The target is a bacterial DUF433 domain-containing protein, with this sequence: MIEKSYVEKREGGYWVADSRVSLDSIVYAFLEGHTAESIQQSFPVLTLEQVYGSITYYLANGESIDAYLQEQQAAFEALKDKLRRRHPQMAQRMAEIKQQRQAAQA

The starting binder is a nanobody: QVQLVESGGGLVQAGGSLRLSCAASGSISNFPLMGWYRQAPGKQRELVAAIFNDGRINYADSVKGRFTLSRDNAKNTVYLQMNSLKPEDTAVYYCNVMNGGAYWGQGTQVTVSS

This is the structural model for those sequences.
């Protein structure tokens, strides 16, 4: 009996082992309802076994990976805030669009 | 650790049937995925069928309509019903369970004579 692991933690993220494919990509596709075969076709560098291993890693470690994905989203939102400070015309335009959407829903 | 106990392999004539079973025991249970792979001489190991703990099943195209996979979560056991067997189904069949890592049985030989 031989145990094999399909997910590596490195560089502050989770990756499909021996590849440059992020676990994030696999997990998001799975949650969108894509089959393992459809996912493998989108990432042809991976075997179907690697795709299944990555999905089952997520299913077995859901709390940890959910927290990790939320942290990645928070880092993305922080980057957007930094860009907003450097580009006030874009921030003003985004505020105008947000106000227009709120008025349309009222 | 995980122990996998496979049974049900053997010799059968073309057109016949076999039922493989694999019980997983040890300190880990409720595997998200259980299934079967096979390896014929000179070929790479290939997926035969896999079933998630929510009941979703995937079959290799070469076995669809002939093989039926099921699992008993209470017993941590997966079953493969193989009907209409062909000589090209001859292989060592490996039980597999996955939870982010993979655990493999020692394999059971299935031989289909013409």
């Amino acid at each position: 009996m031989i145990e094999k692991s399909y997910v590596e933690k490195r560089e502050g993220g989770y990756w499909v082992a021996d590849s440059r494919v992020s676990l994030d990509s696999i997990v998001y596709a799975f949650l969108e309802g894509h089959t393992a075969e459809s996912i493998q076709q989108s990432f042809p560098v991976l075997t179907l076994e690697q795709v299944y291993g990555s999905i089952t890693y997520y299913l077995a470690n859901g709390e940890s990976i959910d927290a990790y994905l939320q942290e990645q989203q928070a880092a993305f939102e922080a980057l957007k805030d930094k860009l907003r400070r450097r580009h006030p015309q874009m921030a003003q335009r985004m505020a105008e669009i947000k106000q227009q959407r709120q008025a349309a829903q009222a | 650790q995980v122990q996998l106990v496979e049974s049900g392999g053997g010799l059968v004539q073309a057109g016949g049937s076999l039922r493989l079973s694999c019980a997983a025991s040890g300190s880990i249970s409720n595997f998200p995925l259980m299934g079967w792979y096979r390896q014929a001489p000179g070929k790479q190991r290939e997926l035969v069928a896999a079933i998630f703990n929510d009941g979703r099943i995937n079959y290799a195209d070469s076995v669809k309509g002939r093989f039926t996979l099921s699992r008993d979560n209470a017993k941590n056991t997966v079953y493969l019903q193989m009907n209409s067997l062909k000589p090209e189904d001859t292989a060592v069949y490996y039980c597999n369970v996955m939870n982010g890592g993979a655990y493999w049985g020692q394999g059971t030989q299935v031989t289909v004579s013409s």

Residues are numbered sequentially along each chain, not by an antibody scheme. Every structure here is a computer prediction, and every outcome comes from comparing modelled interfaces rather than from measurement.

At the start, the binder's CDR1 and CDR2 lie against a target helix bearing Tyr52, Ile55, Thr56 and Leu59. CDR3 runs beside the target's N-terminal segment, pairing backbones with Lys4 and Tyr6, and the binder's framework Arg45 forms a salt bridge with target Glu49. Each candidate changes the template, meaning the best design so far, and is compared with it.

Problem: True or false: R56Y, in CDR2, would boost the binder's predicted affinity.

Solution: False; predicted affinity goes down. The binder's Arg56 rests against target Phe30. An aromatic partner might seem suitable there, but tyrosine yields no reliable pose, leaving the cause unclear. Arg56 stays.

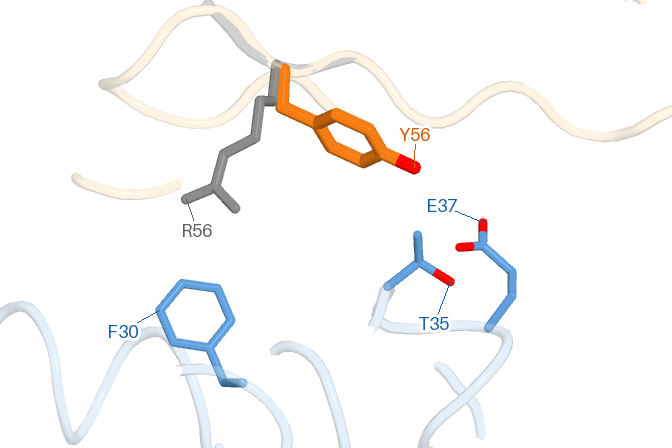
R56Y laid onto the template's pose near target Phe30, Thr35 and Glu37, with the old side chain gray, the new one orange and target residues blue. Here and below, any dashes link polar atoms that lie close in one sampled model; the discussion ignores those that don't recur across predictions.

Problem: Is A102Y, in CDR3, neutral as far as modelled binding goes?

Solution: No, it is predicted to be detrimental. The binder's Ala102 pairs its backbone with target Lys4 and touches Tyr6. The candidate cannot be placed with confidence, perhaps because a large ring crowds the paired backbones. It is dropped.

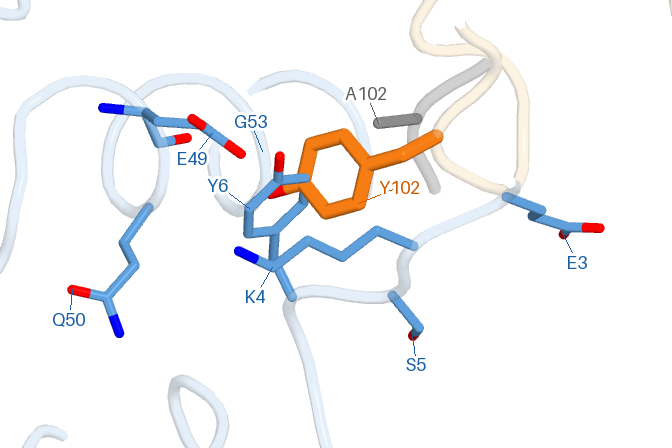
A102Y laid onto the template's pose near target Lys4, Tyr6 and Glu49.

Problem: Does F52W, in CDR2, reduce how well the binder is expected to hold the target?

Solution: No, the predicted hold becomes much firmer. The binder's Phe52 sits against target Tyr52, Ile55 and Leu59, while tryptophan trades Leu59 for Thr56. Its broader ring probably covers this largely nonpolar helix face better, even though some contacts elsewhere lapse. This candidate becomes the template.

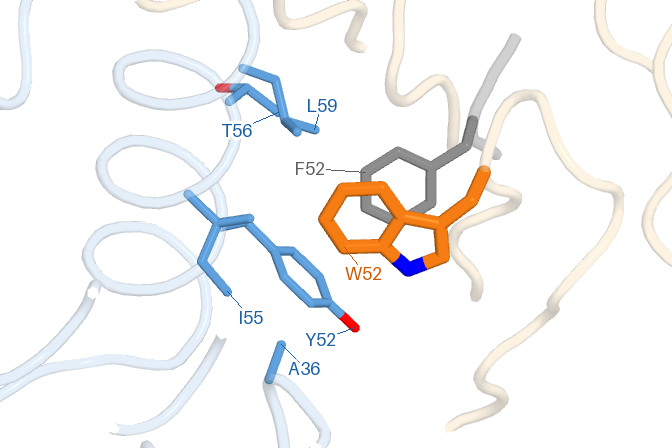
F52W beside target Tyr52, Ile55, Thr56 and Leu59.

Problem: Is G101K+A102G, in CDR3, worth synthesizing for tighter binding?

Solution: Yes, likely so; predicted binding improves. The binder's Gly101 only grazes target Lys4 and Tyr6, whereas lysine lies along Glu3 and forms a salt bridge with it. Gly102 gives up alanine's contact with Tyr6 but keeps the backbone bond to Lys4. Charge pairing is a plausible cause, though neither change is tested alone here. Both enter the template.

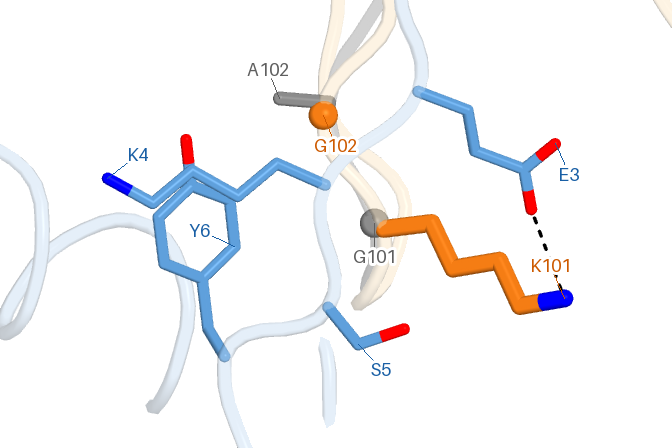
G101K+A102G beside target Glu3, Lys4, Ser5 and Tyr6.

Problem: Gain, loss or no change from N30S, in CDR1?

Solution: Essentially no change is predicted. Neither asparagine nor serine makes lasting contact with the target, so swapping these small polar residues probably matters little. The template keeps Asn30.

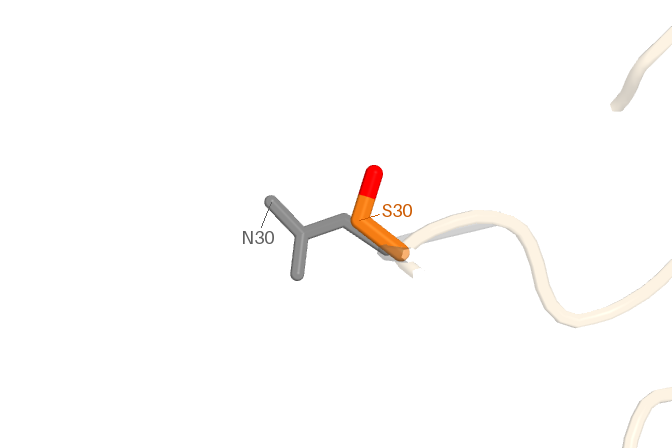
N30S, with no target residue close enough to draw.

Problem: True or false: N99G+G100S, in CDR3, would raise modelled affinity.

Solution: False; modelled affinity falls sharply. In the template, Asn99 brushes target Thr56, Tyr57 and Ala60, and the backbone of Gly100 hydrogen-bonds to Thr56. The candidate has no dependable pose and is rejected. Moving a glycine may reshape the loop, but this pair cannot show which change is responsible.

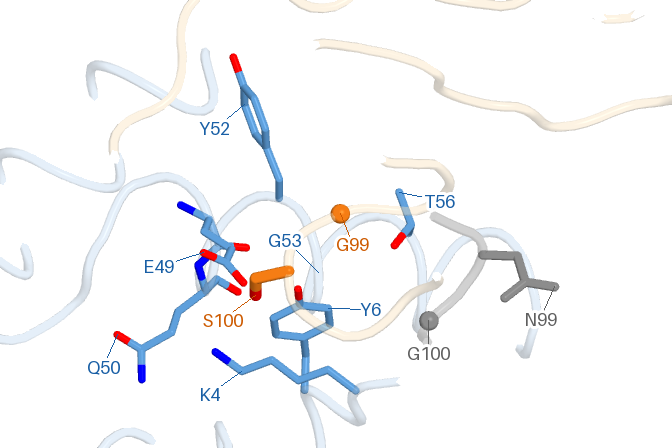
N99G+G100S laid onto the template's pose near target Tyr6, Gly53 and Thr56.

Problem: Is G100S on its own a neutral change?

Solution: No, it is predicted to be highly detrimental. Serine loses the bond to target Thr56 and only skims Tyr57, Ala60 and Asn61. In CDR1, Pro32 also loses target Leu59, and Leu33 loses Thr56. This change alone suffices for a large loss, suggesting that the loop needs glycine's small size or backbone freedom. Gly100 stays.

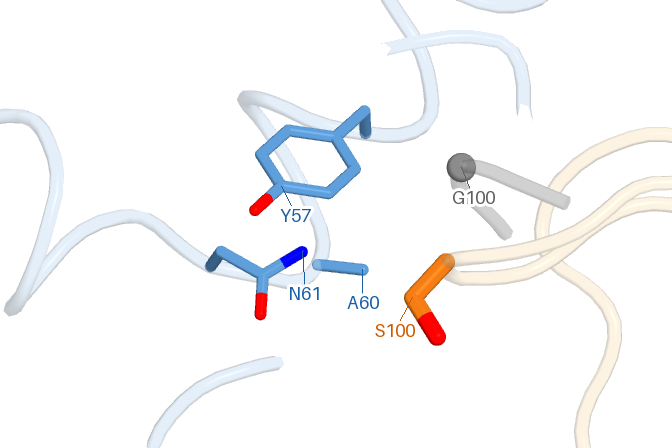
G100S near target Tyr57, Ala60 and Asn61, with the old binder laid onto the new pose.

Problem: Does S29F, in CDR1, weaken the binder's modelled grip?

Solution: No, the modelled grip becomes firmer. Neither side chain touches the target consistently, so direct contacts do not explain the gain. Elsewhere, the binder's Met98 reaches target Gly53 and Gly100 gains a backbone-to-backbone bond with Thr56, while Pro32 and Leu33 lose Thr56 and Leu47 loses Leu48. Phenylalanine may act indirectly, by adjusting how the loops sit. It joins the template.

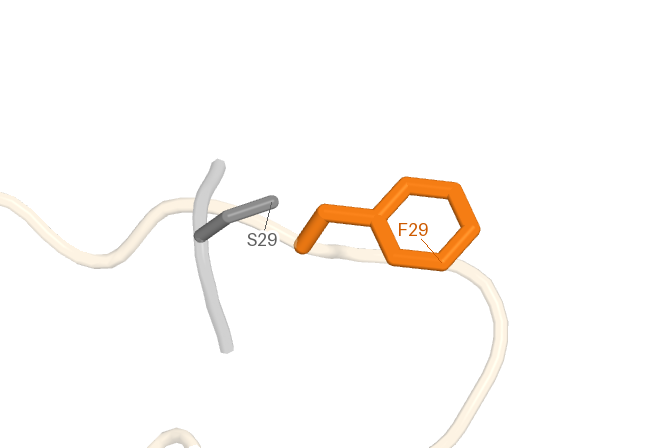
S29F, with no target residue near enough to show.

Problem: Would N58H, in CDR2, be worth making if the goal is tighter binding?

Solution: Probably not; predicted binding looks about the same. The binder's Asn58 hydrogen-bonds to target Glu37 and Tyr52, while histidine merely leans on Glu37. Those bonds seem dispensable, or else the ring's packing compensates. Asn58 is retained.

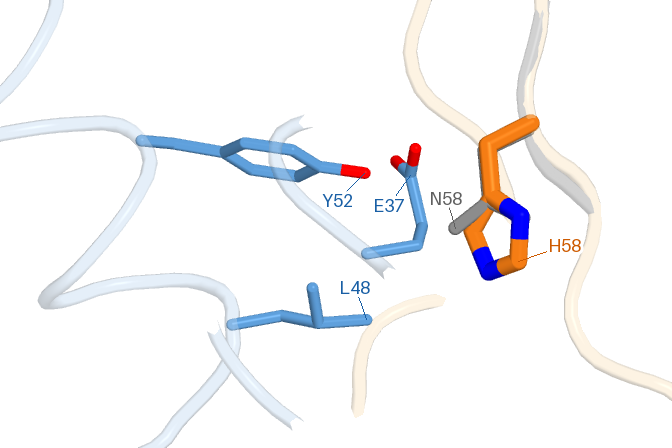
N58H beside target Glu37, Leu48 and Tyr52.

Problem: Gain, loss or no change from the CDR2 reversion W52F?

Solution: A predicted loss. Phenylalanine again touches target Leu59 in place of Thr56. Some CDR1 and framework contacts return, but the binder's Met98 loses Gly53, Gly100 loses its backbone pairing with Thr56, and Tyr37 loses Glu49. The larger ring is thus favored in both settings, and Trp52 stays.

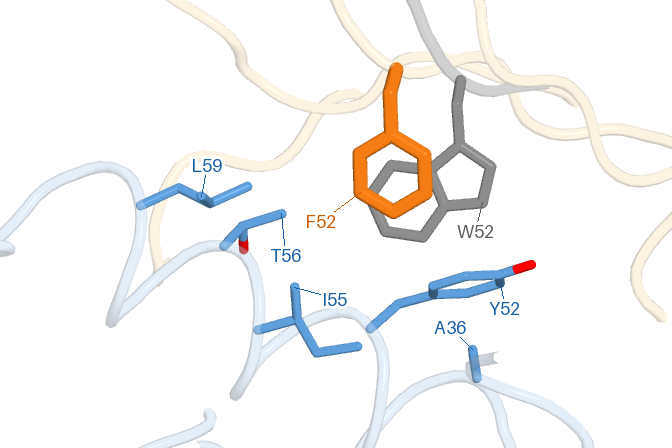
W52F beside target Tyr52, Ile55, Thr56 and Leu59.

Problem: True or false: K101V, in CDR3, would strengthen computed binding.

Solution: False; computed binding is far weaker. Valine is too short and uncharged to replace lysine's salt bridge with target Glu3, and no convincing pose emerges. Its branching may also strain the loop. The template keeps Lys101.

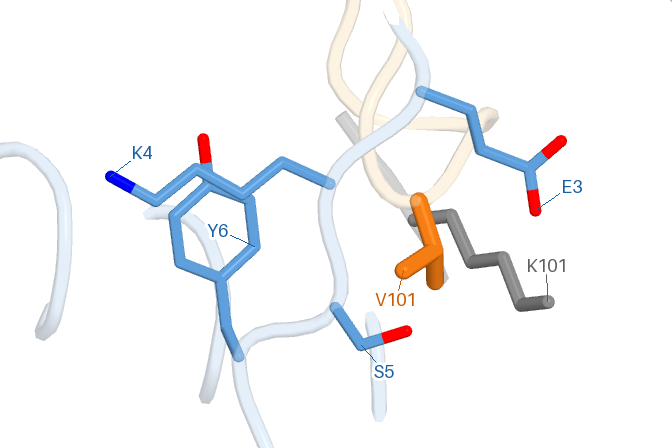
K101V laid onto the template's pose near target Glu3, Lys4 and Tyr6.

Problem: Is A50F+M98S, in CDR2 and CDR3, neutral for binding?

Solution: No, the model finds it strongly detrimental. The binder's Ala50 sits against target Tyr52, which the larger phenylalanine hardly reaches. Met98 spans target Tyr6, Tyr52, Gly53 and Thr56, but serine keeps only Thr56. The salt bridge from Arg45 to target Glu49 also disappears. Lost nonpolar packing is a likely cause, though the changes cannot be separated. Neither is kept.

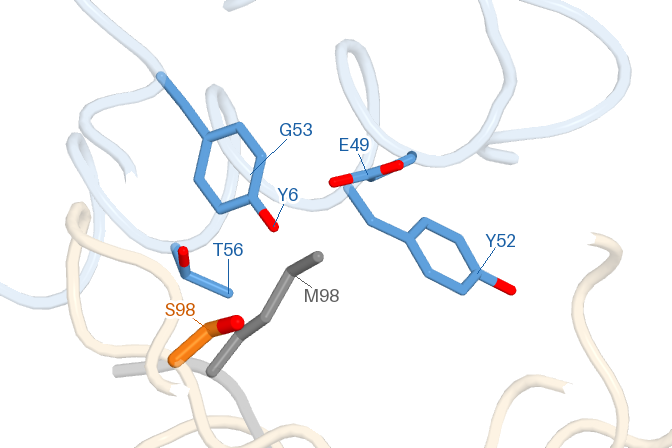
M98S beside target Tyr6, Tyr52, Gly53 and Thr56.

Problem: Does A50M+K101I, in CDR2 and CDR3, loosen the predicted hold?

Solution: Yes, the predicted hold is greatly reduced, and the pose becomes uncertain. Methionine adds bulk where alanine meets target Tyr52, and isoleucine removes the charge facing Glu3. The latter echoes K101V, but either change could contribute. The template stands.

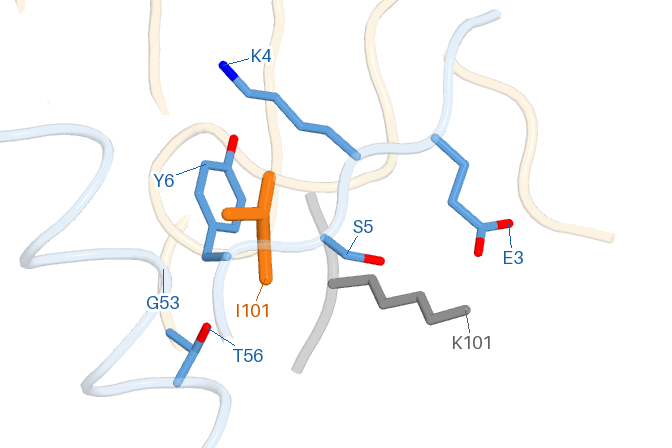
K101I laid onto the template's pose near target Glu3, Lys4 and Tyr6.

Problem: Does M98I+G102I, in CDR3, merit synthesis as a tighter binder?

Solution: No, it is predicted to bind far worse, and the model cannot settle on a pose. Branched isoleucine may fail to follow methionine's path between target Tyr6 and Tyr52, or it may crowd the backbone pairing with Lys4 at binder position 102. Both changes are discarded.

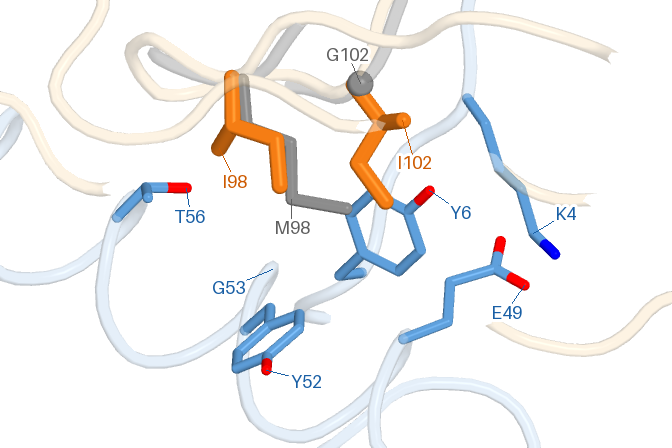
M98I+G102I laid onto the template's pose near target Lys4, Tyr6, Tyr52 and Thr56.

Problem: Gain, loss or no change from G100A+G102S, in CDR3?

Solution: A loss, by prediction. Ala100 touches target Tyr57 and still hydrogen-bonds to Thr56, but no longer backbone to backbone. Ser102 keeps the bond to Lys4 and adds one to target Tyr6, while the binder's Trp104 loses its own bond to Tyr6. The new contacts apparently do not repay the disturbance, so both glycines stay.

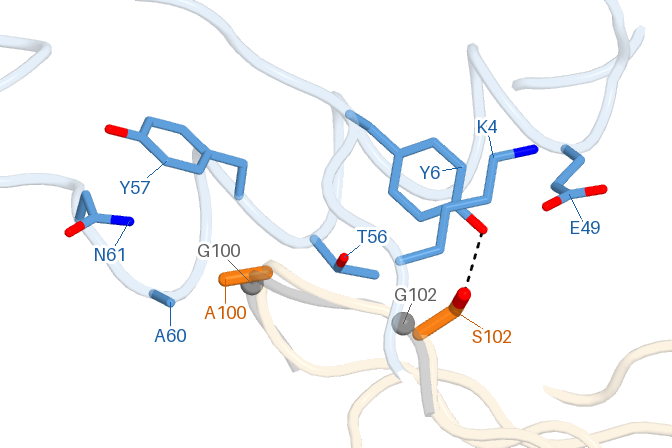
G100A+G102S beside target Lys4, Tyr6, Thr56 and Tyr57.

Problem: True or false: L33I+G100R, in CDR1 and CDR3, would improve predicted affinity.

Solution: False; predicted affinity drops steeply, with no trustworthy pose. The binder's Leu33 rests on target Tyr52, and isoleucine alters that shape. Arginine puts a long side chain where glycine closely approaches Thr56. It is a suspect, given G100S, but is not tested alone. The template is unchanged.

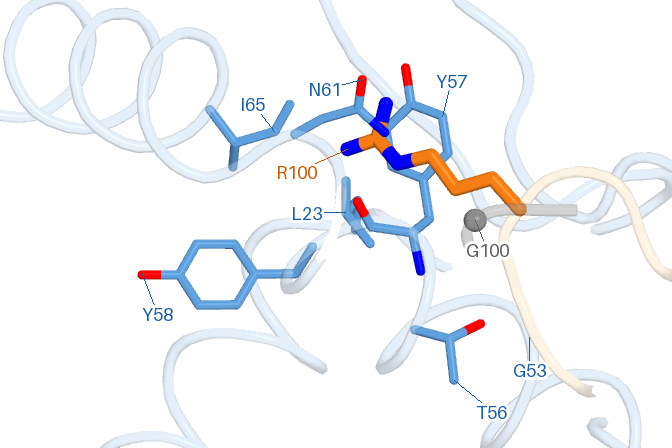
G100R laid onto the template's pose near target Thr56, Tyr57 and Asn61.

Problem: Is L33I+Y103L, in CDR1 and CDR3, a neutral pair of changes?

Solution: No, it is computed to be very detrimental, and its placement is unresolved. Besides altering the contact with target Tyr52, it removes the ring that lies over Met1 and Glu3. Either could matter, since L33I never appears alone. The candidate is set aside.

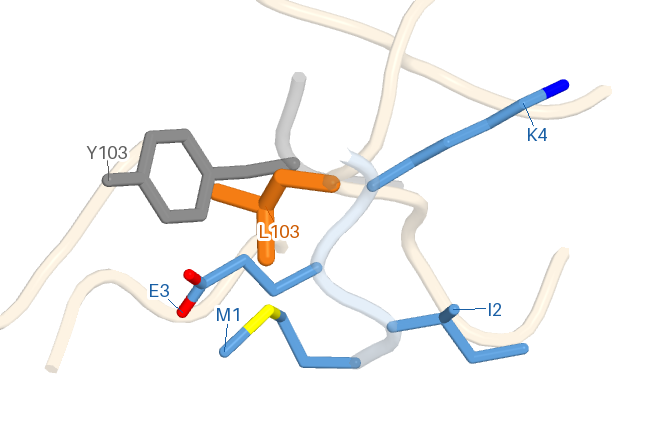
Y103L laid onto the template's pose near target Met1, Ile2 and Glu3.

The best design overall carries S29F+F52W+G101K+A102G. It has a confidently modelled interface and is predicted to bind far better than the start: QVQLVESGGGLVQAGGSLRLSCAASGSIFNFPLMGWYRQAPGKQRELVAAIWNDGRINYADSVKGRFTLSRDNAKNTVYLQMNSLKPEDTAVYYCNVMNGKGYWGQGTQVTVSS

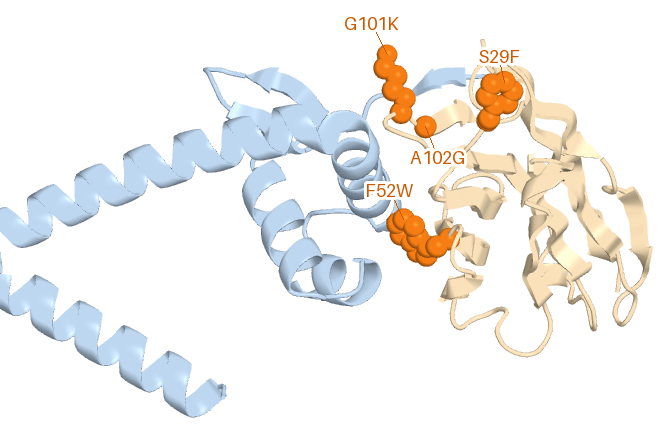
The final complex, with the target pale blue, the binder pale orange and side chains that differ from the start as orange spheres.

For this target, the predictions favor nonpolar cover on the helix around Tyr52 and Thr56, with tryptophan at binder position 52. Leu33, Ala50 and Met98 share that surface and are best left alone, although the evidence comes only from paired changes. Along the target's N-terminal strand, the predictions favor Lys101 opposite Glu3, a small residue at 102 pairing with Lys4, and keeping Tyr103 over Met1. They also favor Gly100 against Thr56, Arg56 near Phe30, and Phe29, whose benefit seems indirect. The framework's Arg45 and Trp104 meet target Glu49 but go untested, while positions 30 and 58 tolerate the swaps tried. The changes to avoid are any side chain at 100, bulk at 102, and a branched nonpolar residue in place of Lys101.